Designing a minibinder for a GIY-YIG nuclease

How can a small helical protein grip a surface that mixes greasy side chains with charged ones? This site, on a GIY-YIG nuclease family protein from a Nitrospirota bacterium, sets isoleucine, leucine, alanine and methionine among lysine, arginine and aspartate. A binder has to cover the nonpolar groups without stranding the charges. All structures and binding outcomes here are computed, and none has been measured.

Target sequence: MSQDDINTSDSGLYVIVMSLNRPVKVRVGALGMVMFGRGAYLYTGSARRYLKKRMERHRRRKKPLRWHIDYFRKVSRWEFSVSFAGHSGECELARLVEQAVDGAIAHSRFGSSDCRCPGHLIHTTMGIKIISANLDILKRRGGF

Starting binder, 70 residues: QELTRSEKVLEMLAELYLTQGGDRSVLRRYQERLERGEDPAAIAREVAREFPSPEVRALFRRYGFDVEAQ

A model of the two together, with the target as the first chain:
């Protein structure tokens, strides 16, 4: 999988894959202090415009803290990102990603203040190369 | 750029993984063995024996692997 697989329409859904090589305790805005274990973390979001700039901003560690992911990014390693062109919502994609990597919700309501789903940050112990291959196939299925 | 044999098998396993209902632990173990560097052709043959359906045979042919029983 290429490291920054951003679609050409500059809009859509995305999944950011990060990792932690050790457990960390992080203040995540109004969620308070959150414990994160070792492993891979997959964050699902969307951009109606300027997807490339959105991804560049997410990757930077130094920036105004605006979203839950900004706090997590300060302590995590960036692995890669994948964009999804389609019409599915980010909540649906988060659930498909959770299943695709045999993962679990890392923290309730993380990144989901605008929806009813349990959270948009998925934790897994699956290896990064396997995650990349599974997300590539999920993207090829389409419908997003 | 052409995919390596290992990359092709990993994609093939990903397709199987995403289409299986129920217990996918066998497929996950094959993925992990491949990630550790085991021979992709040997893994492909084992998978074909474990999942001997027309759909799996068609998938293997798309990725260029011979799945005849050996």
């Amino acid at each position: 999988m290429s490291q920054d697989d951003i679609n050409t329409s500059d809009s859509g859904l995305y999944v950011i894959v990060m990792s932690l090589n050790r457990p960390v305790k992080v203040r995540v805005g109004a969620l308070g202090m959150v414990m994160f274990g070792r492993g891979a973390y997959l964050y699902t979001g969307s951009a109606r415009r300027y997807l490339k700039k959105r991804m560049e901003r997410h990757r930077r560690r130094k920036k105004p803290l605006r979203w839950h992911i900004d706090y997590f990014r300060k302590v995590s390693r960036w692995e890669f990102s994948v964009s999804f062109a389609g019409h599915s919502g980010e909540c649906e994609l988060a659930r498909l990603v959770e299943q695709a990597v045999d993962g679990a919700i890392a923290h309730s309501r993380f990144g989901s203040s605008d929806c009813r789903c349990p959270g948009h940050l998925i934790h897994t112990t699956m290896g990064i190369k396997i995650i990349s291959a599974n997300l590539d196939i999920l993207k090829r299925r389409g419908g997003f | 750029q052409e995919l390596t044999r290992s990359e092709k098998v990993l994609e093939m396993l990903a397709e199987l993984y995403l289409t299986q209902g129920g217990d996918r632990s066998v497929l996950r173990r094959y993925q992990e063995r491949l990630e550790r560097g085991e021979d992709p052709a040997a893994i492909a043959r084992e998978v074909a024996r474990e999942f001997p359906s027309p759909e799996v045979r068609a998938l293997f042919r798309r990725y260029g692997f011979d799945v005849e029983a050996q």

In the starting model, the binder's first helix lies against target residues including A133 and I137, while its second reaches D102, M126 and I130. Each mutant is made from, and compared with, the best design so far, called the template.

Problem: The binder needs to be at least as good as the template. Does T19S clear that bar?

Solution: Yes, it is predicted to surpass it, and becomes the template. In the first helix, threonine and serine alike only graze target R141. Nearby, binder E15 gains a backbone hydrogen bond to R141, while binder L18 stops packing against that arginine. Losing a methyl group may let the helix settle differently.

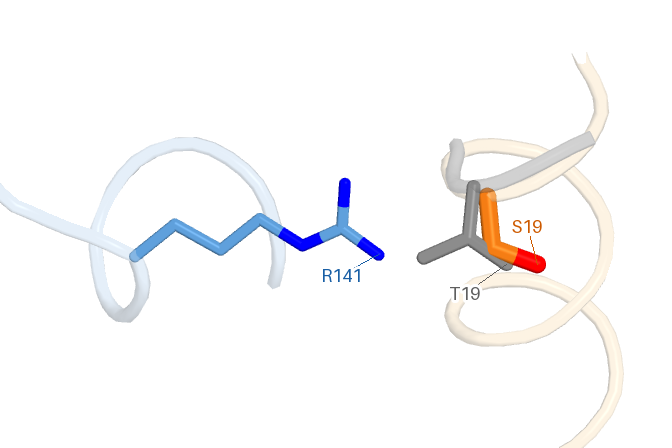
T19S beside target R141, with the old side chain gray, the new one orange and target residues blue. The close-ups each come from a single predicted structure, whose polar contacts are dashed; the discussion ignores those that don't recur across predictions.

Problem: Would L10R hurt how the binder sticks?

Solution: Yes, it is predicted to hurt badly. This first-helix leucine rests against target K129, I130 and A133, and with arginine no reliable bound arrangement emerges. A long, positive side chain probably sits poorly on a nonpolar patch beside a lysine.

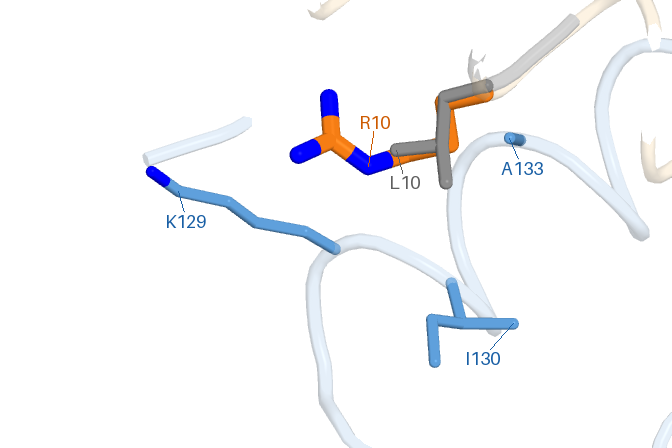
L10R overlaid on the template's pose, with target K129, I130 and A133.

Problem: Is E35P bad news for binding?

Solution: Yes, the prediction is far worse. Binder E35, in the second helix, touches target G127 and I130 and hydrogen-bonds to the backbone of K129. The mutant cannot be placed with confidence. Proline cannot make that side-chain bond and may also distort the helix.

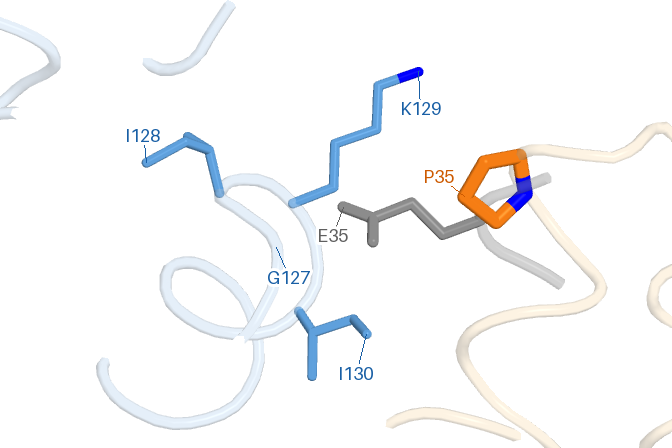
E35P overlaid on the template's pose, with target G127 through I130.

Problem: Is Y17W worth making?

Solution: Probably not, as binding is predicted to fall steeply. The first-helix tyrosine lies against target M126, whereas tryptophan leaves the docking uncertain. Its larger ring system may not fit the space.

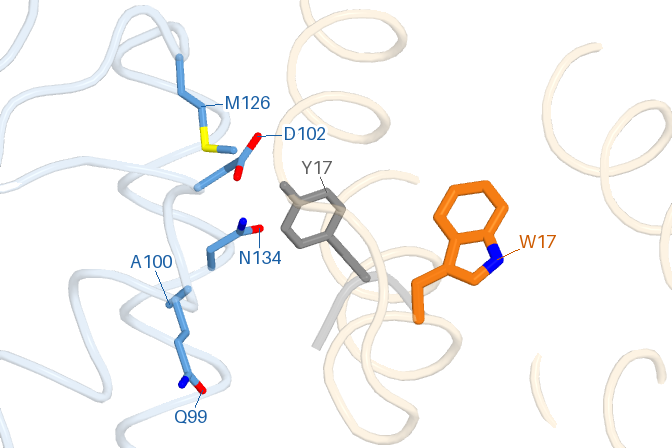
Y17W overlaid on the template's pose, with target Q99, D102 and M126.

Problem: Does E32Y count as a stronger binder, a weaker one, or no change?

Solution: Much weaker, by prediction. Binder E32, in the second helix, only brushes target I130, yet tyrosine yields no dependable complex. So light a contact does not explain the loss.

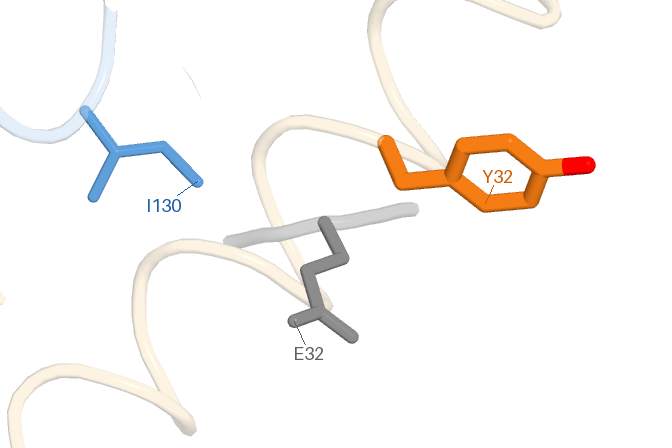
E32Y overlaid on the template's pose, with target I130.

Problem: Does R28Q at least match the template?

Solution: No, it is predicted to fall far short. This second-helix arginine forms a salt bridge with target D102, hydrogen-bonds to T125 and lies against M126. Glutamine gives no trustworthy pose, plausibly because it is shorter and uncharged.

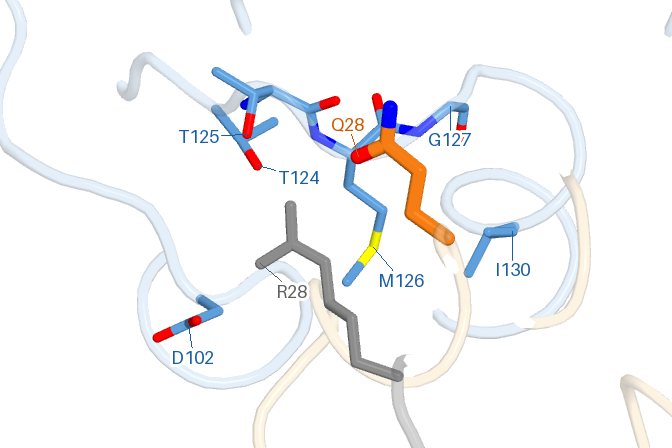
R28Q overlaid on the template's pose, with target D102, T125 and M126.

Problem: Would R24S harm binding?

Solution: Yes, severe harm is predicted. From a binder loop, R24 hydrogen-bonds to the backbone of target Q99. With serine, which is probably too short to span that gap, the binder's placement becomes doubtful.

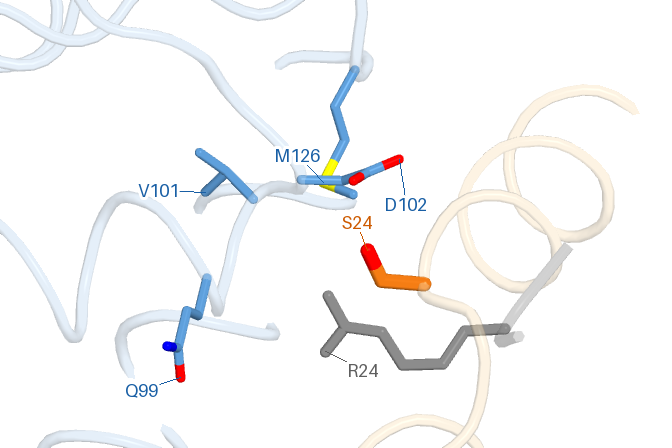
R24S overlaid on the template's pose, with target Q99 and D102.

Problem: Does L10I spell trouble for the binder?

Solution: Yes, predicted binding is far worse. Leucine's fit against target K129, I130 and A133 gives way to an unresolved pose. Isoleucine is just as greasy, but it branches next to the backbone, which may crowd the contact or strain the helix.

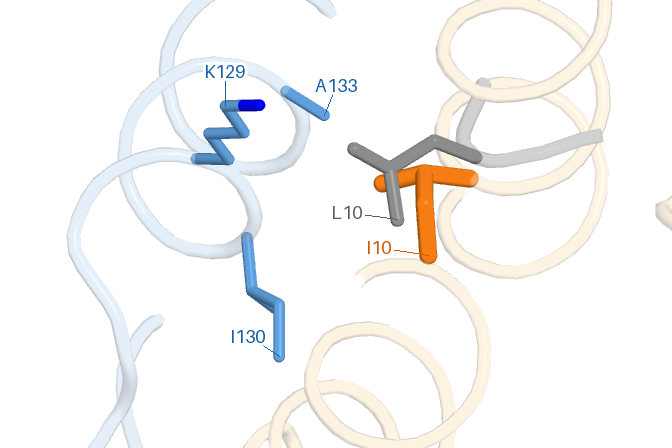
L10I overlaid on the template's pose, with target K129, I130 and A133.

Problem: Would Y17Q pay off?

Solution: Probably not, since a large drop in binding is expected. The ring that covered target M126 is gone, and no convincing complex forms in the model. Taken with Y17W, this suggests the position needs both an aromatic face and a particular size.

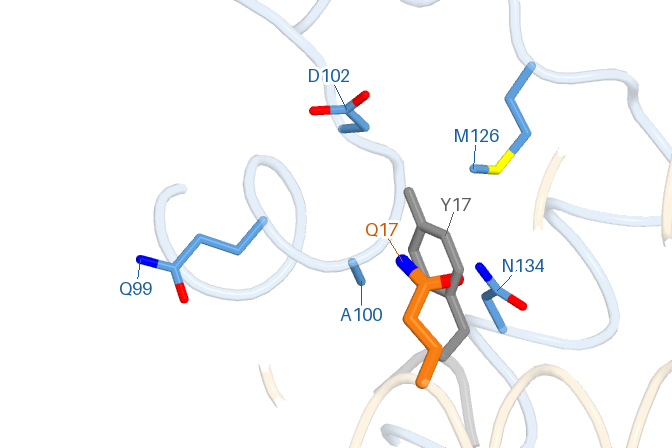
Y17Q overlaid on the template's pose, with target Q99, D102 and M126.

Problem: Where does L10A belong: stronger, weaker or unchanged?

Solution: About unchanged in predicted binding, so the template keeps leucine. Alanine gives up the packing on target K129 and I130 and scarcely reaches A133. Leucine's contacts therefore seem dispensable, and arginine and isoleucine more likely suffer for what they introduce.

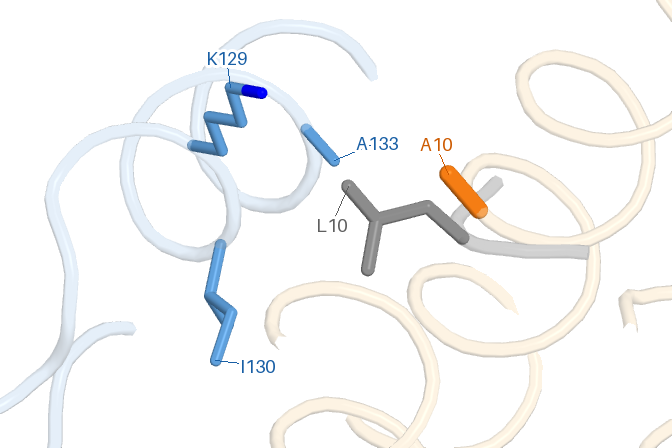
L10A with target K129, I130 and A133.

Problem: Is R28K at least as good as the template?

Solution: No, it is predicted to be far worse. Lysine keeps the salt bridge to target D102 but loses the hydrogen bond to T125 and the packing on M126. Charge alone appears insufficient. Arginine's broad, flat tip can serve several partners in a way that neither lysine nor glutamine seems able to copy.

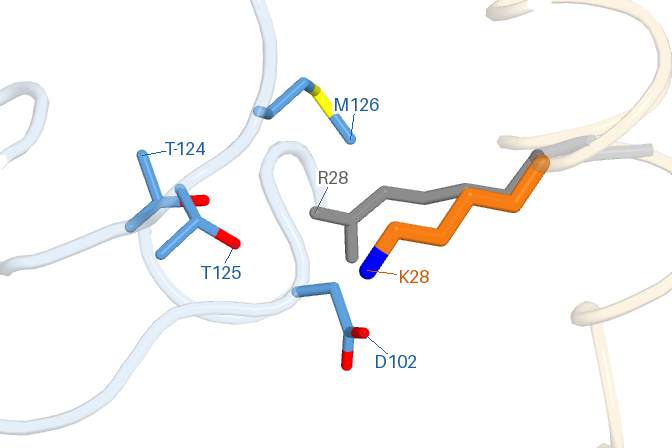
R28K with target D102, T125 and M126.

Problem: Would E11H weaken the binder's hold?

Solution: No, it is predicted to help, and this mutant becomes the template. The first-helix glutamate formed a salt bridge with target R140. Histidine instead nestles against target A133 and I137 and hydrogen-bonds to D136, while binder L10 loses its contact with A133. A ring that covers nonpolar surface and also offers a hydrogen bond may be worth more than an exposed ion pair.

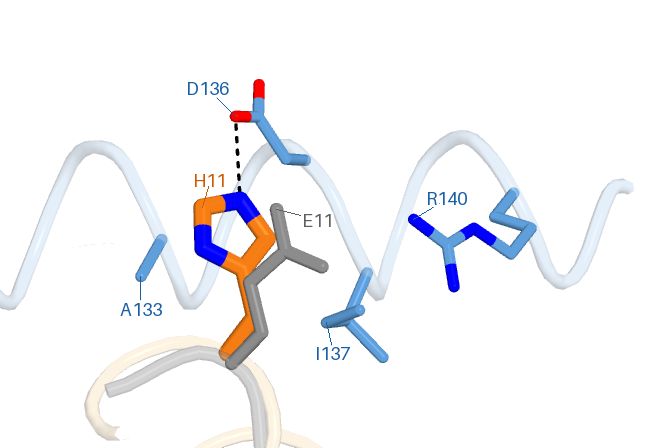
E11H with target A133, D136, I137 and R140.

Problem: Is Y17W bad news on the template that carries H11?

Solution: Yes, predicted binding again drops sharply. Tyrosine still lies against target M126, and tryptophan again leaves the pose unsettled. The change at binder position 11 does not appear to make room for it.

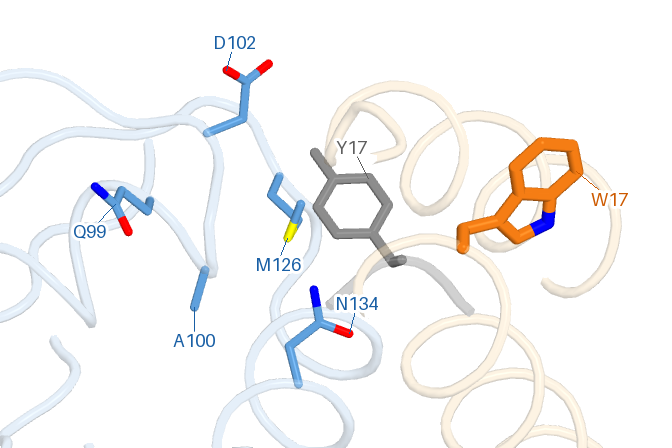
Y17W overlaid on the updated template's pose, with target Q99, D102 and M126.

Problem: Is V9L a worthwhile change?

Solution: Probably not, with binding expected to fall a long way. This first-helix valine has no lasting contact with the target, yet leucine gives no credible docking. The contacts offer no explanation, though the binder's own packing might be disturbed.

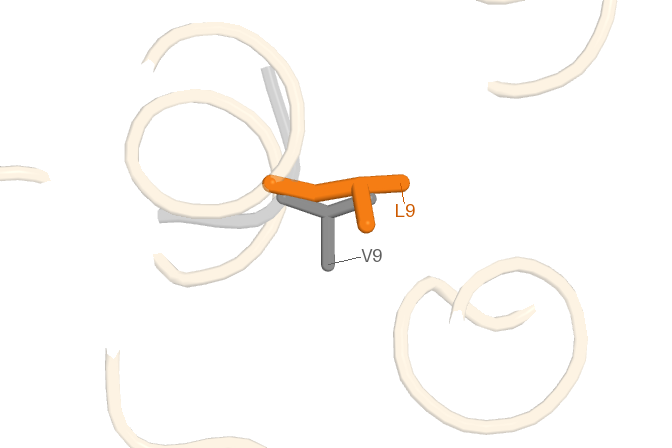
V9L overlaid on the template's pose, with no target residue close enough to draw.

Problem: Should A14R be filed as stronger, weaker or no different?

Solution: Far weaker, according to the prediction. Binder A14 tucks the first helix against target A133, N134 and I137. Arginine leaves no well-defined complex, most likely because so close a fit has no room for a long, charged chain.

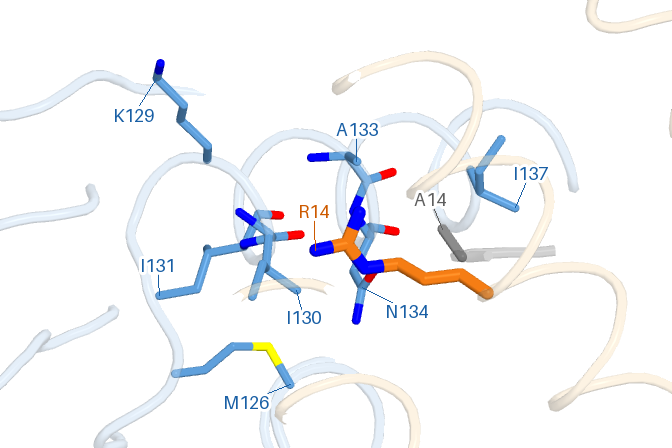
A14R overlaid on the template's pose, with target A133, N134 and I137.

Problem: Does Q31Y meet the template's standard?

Solution: No, its predicted binding falls well below it. In the second helix, both side chains lie against target I130. Tyrosine adds a hydrogen bond to target N134, while binder E35 loses touch with G127. These changes hardly explain so large a loss, but they show that an added bond need not improve a design.

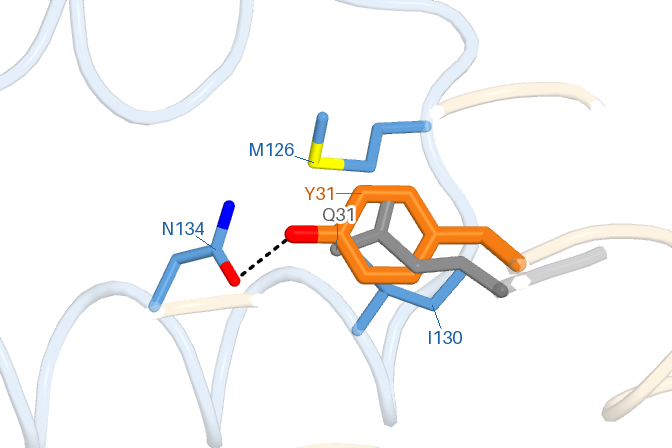
Q31Y with target M126, I130 and N134.

Problem: Would F65L hurt binding?

Solution: No, it is predicted to help, and the mutation is kept. Neither side chain at this binder loop position keeps a contact with the target, but binder E35 gains a hydrogen bond to the backbone of target I128. The benefit is presumably indirect, perhaps a shift in how the binder packs.

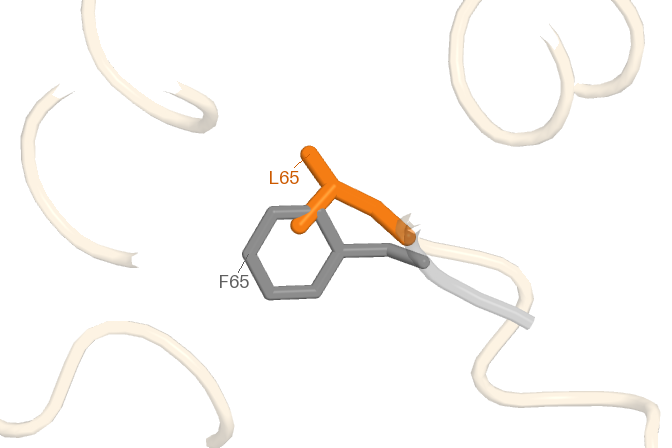
F65L, with no target residue close enough to draw.

The best design combines T19S, E11H and F65L. It is predicted to bind far better than the start, with a confidently modelled interface.

Final binder: QELTRSEKVLHMLAELYLSQGGDRSVLRRYQERLERGEDPAAIAREVAREFPSPEVRALFRRYGLDVEAQ

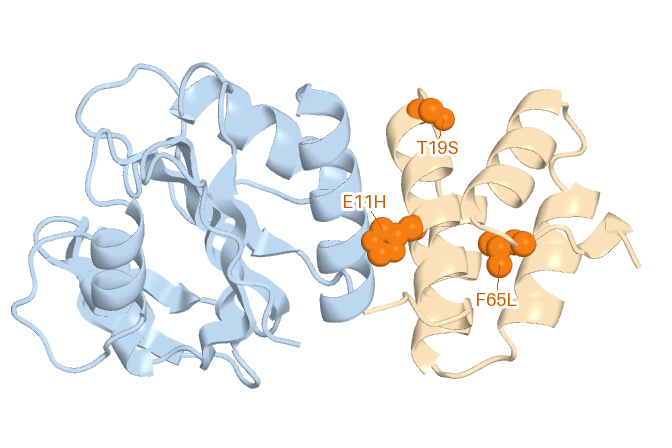
The final complex, with the target pale blue, the binder pale orange and the side chains that differ from the start as orange spheres.

What does this target want? Along the binder's first helix, the predictions favor histidine at 11 for target A133, D136 and I137, a small alanine at 14, and tyrosine at 17 against target M126. Leucine or alanine serves at 10. Elsewhere they favor arginine at 24 for the backbone of target Q99, arginine at 28 for D102, T125 and M126, glutamine at 31 beside I130, and glutamate at 35 for the backbone of I128 and K129. Serine at 19 and leucine at 65 seem to help indirectly.

In the final model, binder L18 also covers target A100, I137 and L138, binder E15 pairs with target R141, and binder Y63 hydrogen-bonds to target R140, though none of those binder positions was varied.

The predictions argue against extra bulk at binder positions 9, 14, 17, 31 and 32, glutamine at 17, arginine or isoleucine at 10, proline at 35, and shorter substitutes for the arginines at 24 and 28.